Substitutions in a minibinder against a mycobacterial exonuclease domain-containing protein

The starting design is a 65-residue, three-helix minibinder set against a largely helical patch of an exonuclease domain-containing protein from Mycobacteriaceae. All structures and outcomes here are computed, and none comes from an experiment.

Target: MKPLVFLDTETTGLHADRQPWEIAMLRRDDAGESRIVMYIDLADLDLDAAEPAGLRISRFASRHPQVVYGPIHLPLVHREHEAAEIVRDWTMDATIVGVVPSFDTHCLRKMLARHQLLPGWSPKLVDVIALAARHVLDYGRTPESDSTQLSRQCGVRPPGASCRHTALGDARWAMRWYDQLAGRLVSRLAQ

Starting design: MSDKEVEEAYRKIMARFFEKVKNGEEVTEEDKEGYLNEIRAIVRTPEEERLYFVLARFKFRKYGR

A model of the two together, with the target as the first chain:
């Protein structure tokens, strides 16, 4: 089967030069499913350029291991160049699926470029928001503009408060959403 | 106090730090503690304190001394 990577990042803001500080990937291929969560080492983050609002919503100060536990070596913390190599390897020839994944791939393309890497993922992204809106319209309903409300419209439970705006929680949300919509397409609303 | 008002208050505190740096003045550890105490007075939650302390300490390390 063609590999799927359900992907989400938490970033230092919304600006063009934003950096990911948390990356989650859920890979589905012929060997099964695997996952990784990575935090970018504080040494590689430009916190001077960071936007407090973005860091606040993703709870950076309470969730980045080096902020919580100090600047020690931690298994989930990666230097940016190491994370770039892992992202490249995990996404090679894969279709990226996410909640507005173009936001994440734009950021990740720049991260790879900083380390002389080119993205290897399929240029065709799967945006679960776009799939959801089409699904709802196909059944004659108006898609909700809010993503959590749209998720409920599709019969997909949004992440709980502790999981929302975490890379892993939102990546798992994209996966549940994708599977719900893909399952409905396959089984079709047969009467 | 709104998120924007806290952010503005933080920026005013840090503007005084940057003025010292701009003027070539030494920013002492006592000065840094003073700025952090002012930040503590404007933040509304422990999470917000932690966030602005991280941001302030990064600037102290990058531009201070």
């Amino acid at each position: 089967m063609k590999p799927l990577v359900f992907l989400d990042t938490e970033t230092t803001g919304l600006h063009a030069d934003r950096q990911p500080w948390e990356i989650a990937m859920l890979r589905r291929d012929d060997a099964g499913e695997s996952r990784i969560v990575m935090y970018i080492d504080l040494a590689d983050l430009d916190l001077d350029a960071a936007e407090p609002a973005g860091l606040r919503i993703s709870r950076f100060a309470s969730r980045h291991p080096q902020v919580v536990y100090g600047p020690i070596h931690l298994p989930l913390v990666h230097r940016e160049h190491e994370a770039a190599e892992i992202v490249r390897d995990w996404t090679m020839d894969a279709t990226i699926v996410g909640v507005v994944p173009s936001f994440d791939t734009h950021c990740l393309r720049k991260m790879l470029a900083r380390h002389q890497l080119l993205p290897g993922w399929s240029p065709k992204l799967v945006d679960v928001i776009a799939l959801a809106a089409r699904h709802v319209l196909d059944y004659g309903r108006t898609p909700e503009s809010d993503s959590t409300q749209l998720s409920r419209q599709c019969g997909v439970r949004p992440p709980g408060a502790s999981c929302r705006h975490t890379a892993l929680g939102d990546a798992r949300w994209a996966m549940r959403w994708y599977d719900q919509l893909a399952g409905r397409l396959v089984s079709r609303l047969a009467q | 106090m709104s998120d924007k008002e806290v952010e503005e208050a933080y920026r005013k505190i840090m503007a005084r730090f940057f003025e010292k740096v701009k003027n070539g003045e030494e920013v002492t550890e006592e000065d840094k503690e003073g700025y952090l105490n002012e930040i503590r007075a404007i933040v509304r939650t422990p999470e917000e304190e932690r966030l602005y302390f991280v941001l302030a300490r990064f600037k102290f390390r990058k531009y201070g001394r």

Helix 3 of the binder makes most of the contact. Its L51, V54, L55 and F58 cover a nonpolar strip that includes target L47, P52, L55 and V67. Its E48 pairs with target R56, while its K59 and K62 pair with target D48. From helix 1, D3 reaches target R56 and E7 rests against target P52. Each variant is compared with the baseline, the best design up to that point. Substitutions are always in the binder, and target residues are labelled as such.

Variant 1. A15->G + R50->K + F58->I. A15 has no lasting contact with the target, R50 lies against target A61, and F58 covers target L47 and D48. The variant ranks worse, and the starting design remains the baseline. No reliable binding mode emerges, so new contacts cannot be read. Glycine may loosen helix 1, but the three effects cannot be separated.

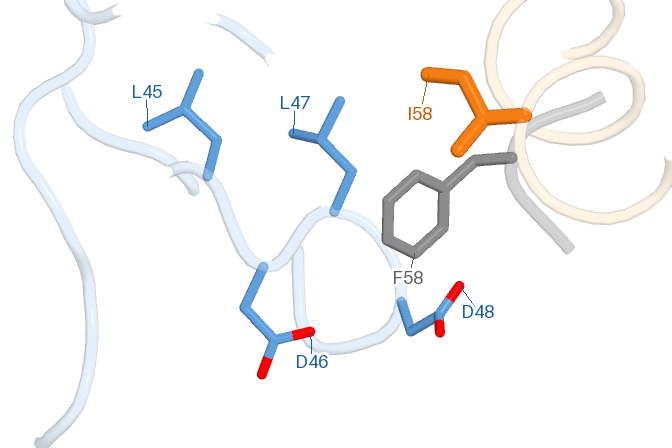
F58->I beside target L45, D46, L47 and D48, with the old side chain in gray, the new one in orange and target residues in blue. Only one of the repeated predictions is pictured each time, with dashes for its possible hydrogen bonds; some don't hold up in repeat predictions, and the text doesn't count them.

Variant 2. M14->A. The methionine sits in helix 1, without a steady target contact. Predicted affinity is essentially unchanged, and the substitution is not kept. Alanine makes no contact either, though E7 moves from target P52 to target A53 and R56, and Y10 meets target P52. The long side chain appears dispensable.

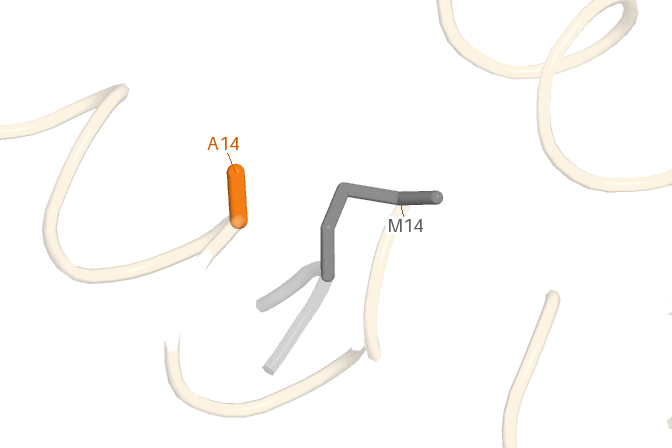
M14->A, with no target residue near enough to be drawn.

Variant 3. S2->T + K32->F + F58->I. Neither S2, near the N terminus, nor K32, in helix 2, engages the target, while F58 touches target L47 and D48. This combination is expected to be a weaker binder and is dropped. Its placement is uncertain. It shares F58->I with variant 1, but both carry other changes, and here replacing a charged residue with an aromatic one could disturb the binder itself.

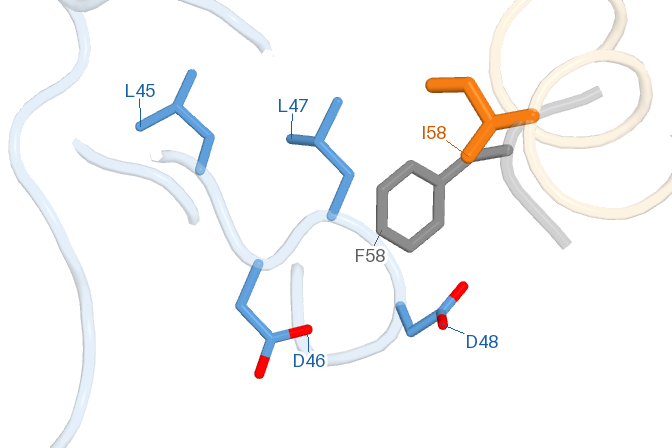
F58->I near target L45, D46, L47 and D48.

Variant 4. E48->Q + L51->W + L55->K. All three lie in helix 3, where E48 forms a salt bridge with target R56, L51 contacts target L55 and R56, and L55 touches target P52. Predicted affinity is much lower, so the baseline stands. The binder finds no dependable position. Plausibly, the center of the interface cannot absorb a bulky ring and a new positive charge while also losing a salt bridge.

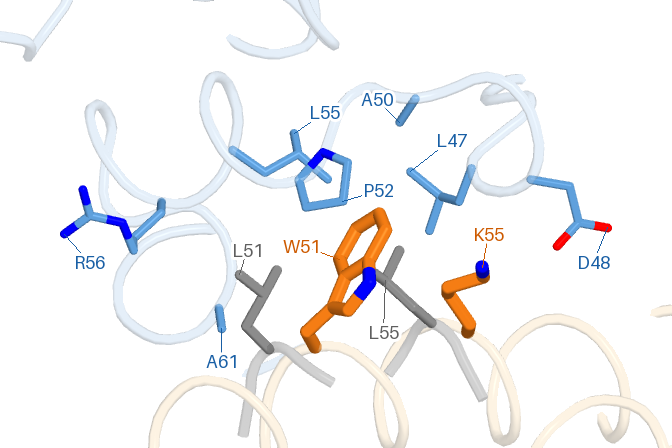
L51->W and L55->K among target L47, D48, A50, P52, L55, R56 and A61.

Variant 5. D3->E + R50->K + G64->R. D3 pairs with target R56, R50 touches target A61, and G64, at the end of helix 3, is free of the target. The variant ranks level with the baseline and is not adopted. E3 keeps the salt bridge and reaches target A53, K50 still meets target A61, and R64 adds no contact. Elsewhere, the links from E47 to target S62, E48 to target R56 and F58 to target D48 disappear. Gains and losses may cancel.

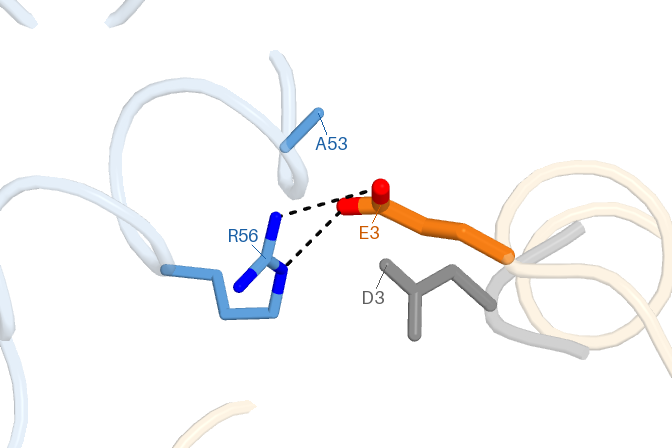
D3->E with target A53 and R56.

Variant 6. D3->E + E7->Y + L55->W. D3 is paired with target R56, and E7 and L55 both lean on target P52. The result is expected to be a far weaker binder and is set aside. No trustworthy complex is obtained. Since D3->E is tolerated in variant 5, the likelier cause is one or both large rings crowding the target proline.

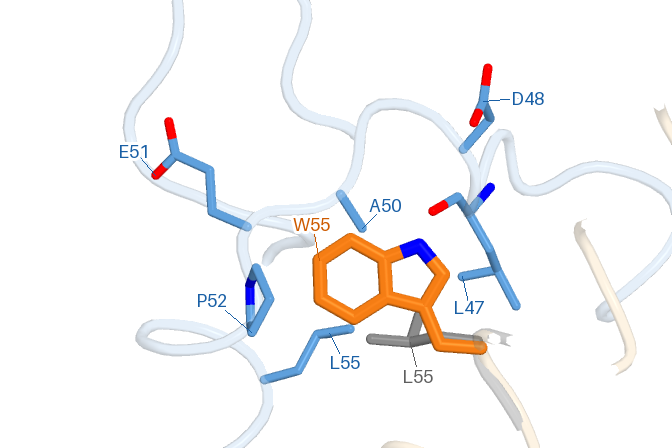
L55->W, laid onto the earlier design's pose, with target L47, D48, A50, E51, P52 and L55.

Variant 7. L51->I + F58->W + K59->N. L51 lies against target L55 and R56, F58 against target L47 and D48, and K59 forms a salt bridge with target D48. Predicted affinity falls, leaving the baseline unchanged. The docking is too uncertain to show contacts. Asparagine cannot supply the lysine's charge, and the other substitutions reshape the nonpolar face, so any of them might contribute.

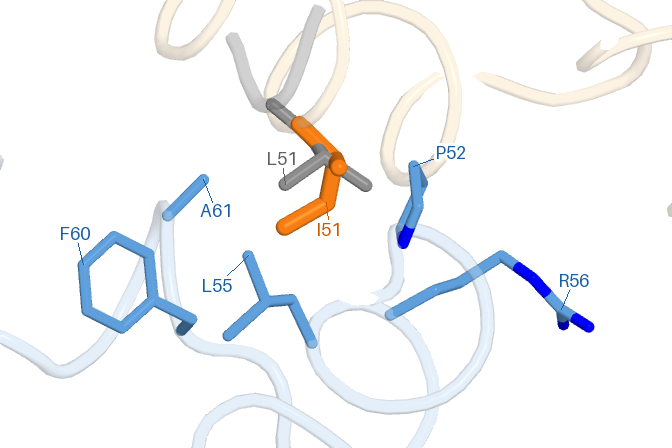
L51->I facing target P52, L55, R56, F60 and A61.

Variant 8. R50->K. The arginine rests on target A61. On its own, this substitution ranks about the same as the baseline and is not retained. Lysine keeps the positive charge but only grazes target A61, which suggests that close contact here matters little.

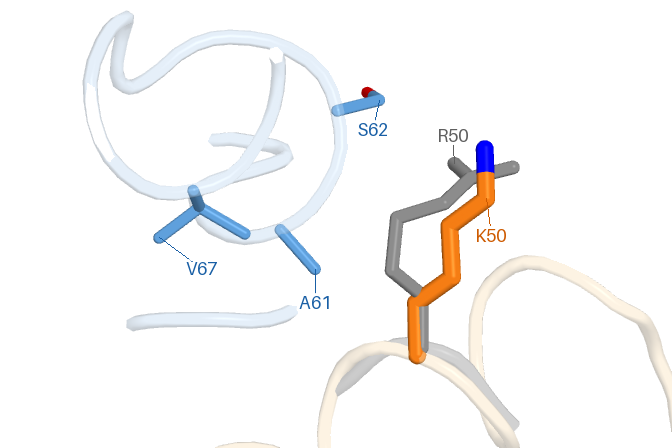
R50->K near target A61, S62 and V67.

Variant 9. E7->N + F58->M + K59->H. E7 touches target P52, F58 covers target L47 and D48, and K59 pairs with target D48. The variant ranks far worse and is discarded. It has no well-defined bound arrangement. As in variant 7, a shorter, largely uncharged residue replaces K59, which hints that the salt bridge matters without isolating it.

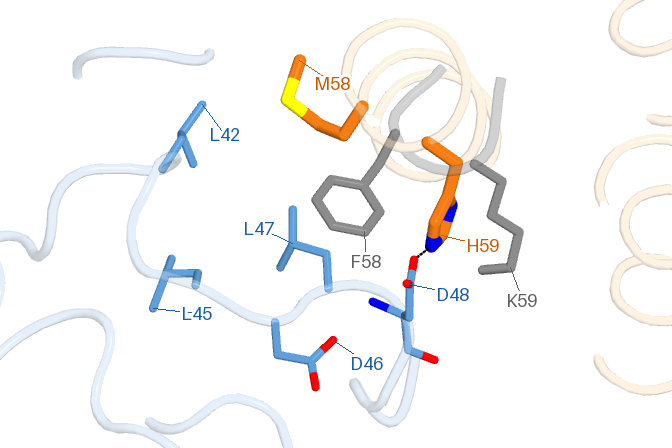
F58->M and K59->H beside target L42, L45, D46, L47 and D48.

Variant 10. E7->K + L55->V + F58->P. E7 and L55 contact target P52, and F58 contacts target L47 and D48. A large drop in predicted affinity follows, and the starting design stays. The complex cannot be modelled with confidence. Proline probably disrupts helix 3, while valine shortens a central side chain and lysine reverses a charge not far from target R56.

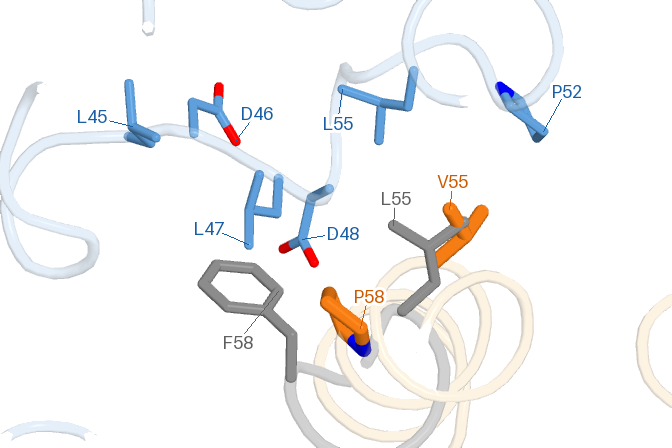
L55->V and F58->P with target L45, D46, L47, D48, P52 and L55.

Variant 11. D3->E + F60->Y + G64->R. D3 pairs with target R56, whereas F60 and G64 in helix 3 make no steady target contact. The variant is expected to be a stronger binder and becomes the baseline. E3 keeps the salt bridge and lies against target A53 and R56, and L51 gains target A61. Y60 and R64 stay clear of the target. The hydrogen bonds from E47 to target S62 and Y63 to target D48 are lost, as is the E48 salt bridge, so these seem dispensable. Variant 5 shares D3->E and G64->R without a gain, pointing tentatively to an indirect effect of Y60, but it also differs at position 50.

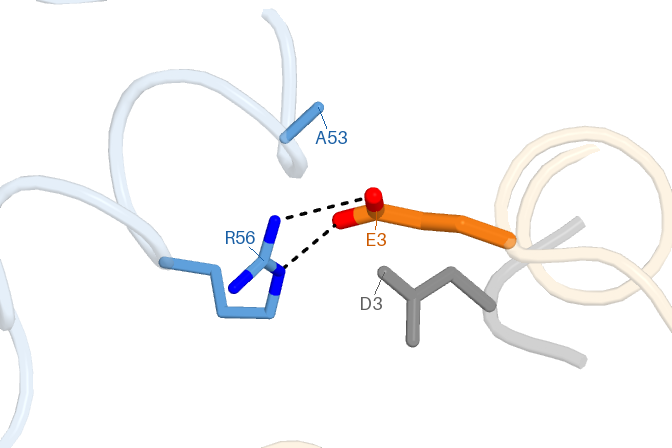
D3->E next to target A53 and R56.

Variant 12. F58->I. In the new baseline, F58 touches target L42 and L47. Predicted affinity is higher, and the substitution is carried forward. I58 meets the same leucines, and R11 now hydrogen-bonds to the backbone of target D48 and A50. Binder L55 shifts from target P52 to target L55, and E3 loses its close fit against target R56. The smaller, branched side chain may let the binder settle more snugly. The losses in variants 1 and 3 therefore probably reflect the accompanying substitutions or the earlier background.

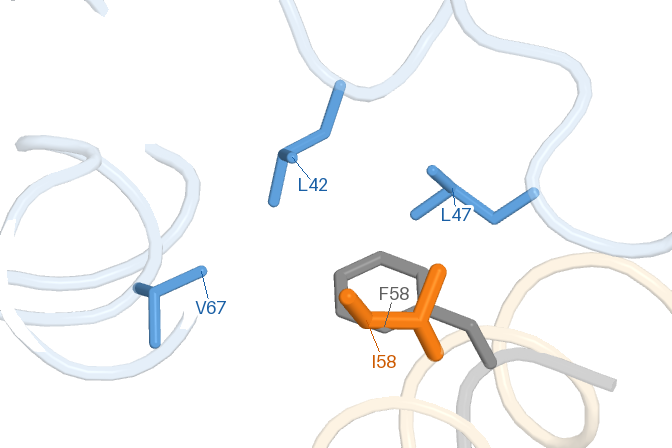
F58->I with target L42, L47 and V67.

Variant 13. M14->A + Y35->L + R50->K. M14 and Y35, the latter in helix 2, have no steady target contact, while R50 now touches target A61 and hydrogen-bonds to its backbone. The variant ranks better, and all three substitutions enter the baseline. K50 keeps the contact but not the hydrogen bond, and A14 and L35 remain off the interface. I58 additionally reaches target F60, while binder L55 leaves target L55. M14->A and R50->K were each neutral in the starting design, so L35 or the combination may adjust how the helices sit. The contacts do not settle which.

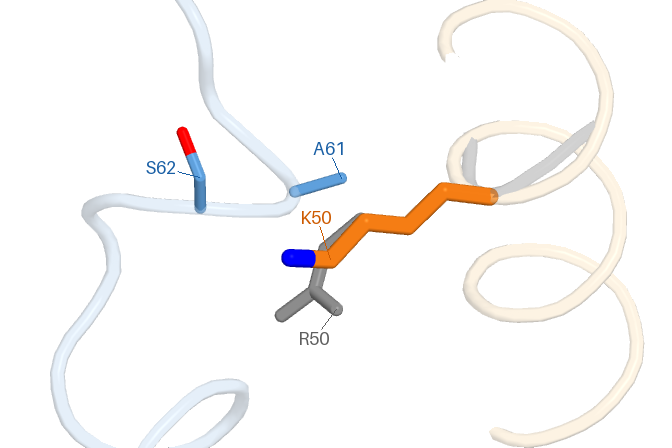
R50->K beside target A61 and S62.

Variant 14. E7->N + E47->D + L51->Q. E7 rests on target P52, E47 on target R56, and L51 spans target P52, L55 and R56. Predicted affinity is much lower, so variant 13 remains the baseline. N7 still touches target P52, but the shorter D47 loses its contact. Q51 trades nonpolar contact for hydrogen bonds to the backbone of target P52 and R56. K50 loses target A61 and Y52 loses target P52, although binder L55 regains target L55. The new hydrogen bonds likely fail to repay the loss of a well-fitted leucine, though the other substitutions may share the cost.

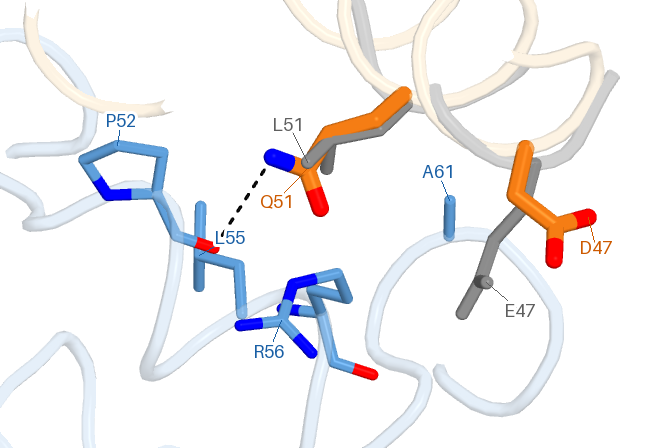
L51->Q and E47->D with target P52, L55, R56 and A61.

Variant 15. E7->D + L51->F + I58->V. E7 touches target P52, L51 contacts target P52, L55 and R56, and I58 sits against target L42, L47 and F60. The variant ranks worse and is not kept. The binder shifts: F51 retains the leucine's partners, but V58 touches only target V67. New salt bridges join D7 to target R56 and K22 to target D48, while E3, R11 and K50 lose target A53, A50 and A61, respectively. A larger residue at 51 and a smaller one at 58 may tilt helix 3, at a cost the added charge pairs do not cover.

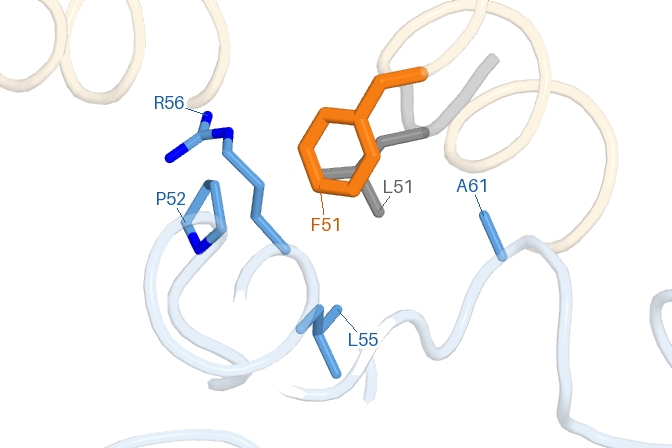
L51->F among target P52, L55, R56 and A61.

The best design overall is variant 13, which carries D3->E + M14->A + Y35->L + R50->K + F58->I + F60->Y + G64->R. It ranks far better than the starting design, and its interface is predicted with confidence.

Final design: MSEKEVEEAYRKIAARFFEKVKNGEEVTEEDKEGLLNEIRAIVRTPEEEKLYFVLARIKYRKYRR

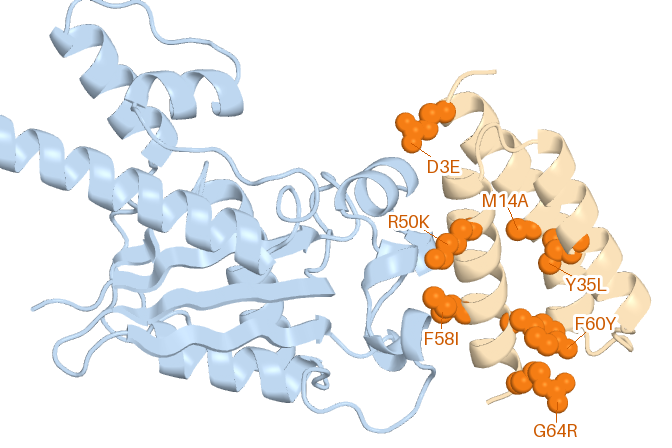
The whole final complex, with the target in pale blue, the binder in pale orange and side chains that differ from the start as orange spheres.

The predictions favor an intact helix 3 presenting medium-sized aliphatic side chains. L51 fits against target P52, L55 and R56, V54 against target A61 and V67, L55 against target L47, and I58 against target L42, L47 and F60. Isoleucine at 58 is the only gain traced to a single substitution. Around this core, the favored design pairs an acid at 3 with target R56 and a lysine at 59 with target D48. R11 hydrogen-bonds to the backbone of target D48 and A50, and K62 to that of target L42 and L45. E7 and Y52 flank target P52, and position 50 accepts lysine or arginine.

The predictions disfavor variants with aromatic or polar residues at 51 or 55, proline in helix 3, or replacements for E7 or K59, although each of these was tested only in combination. Extra salt bridges or hydrogen bonds do not appear to make up for a poorer nonpolar fit.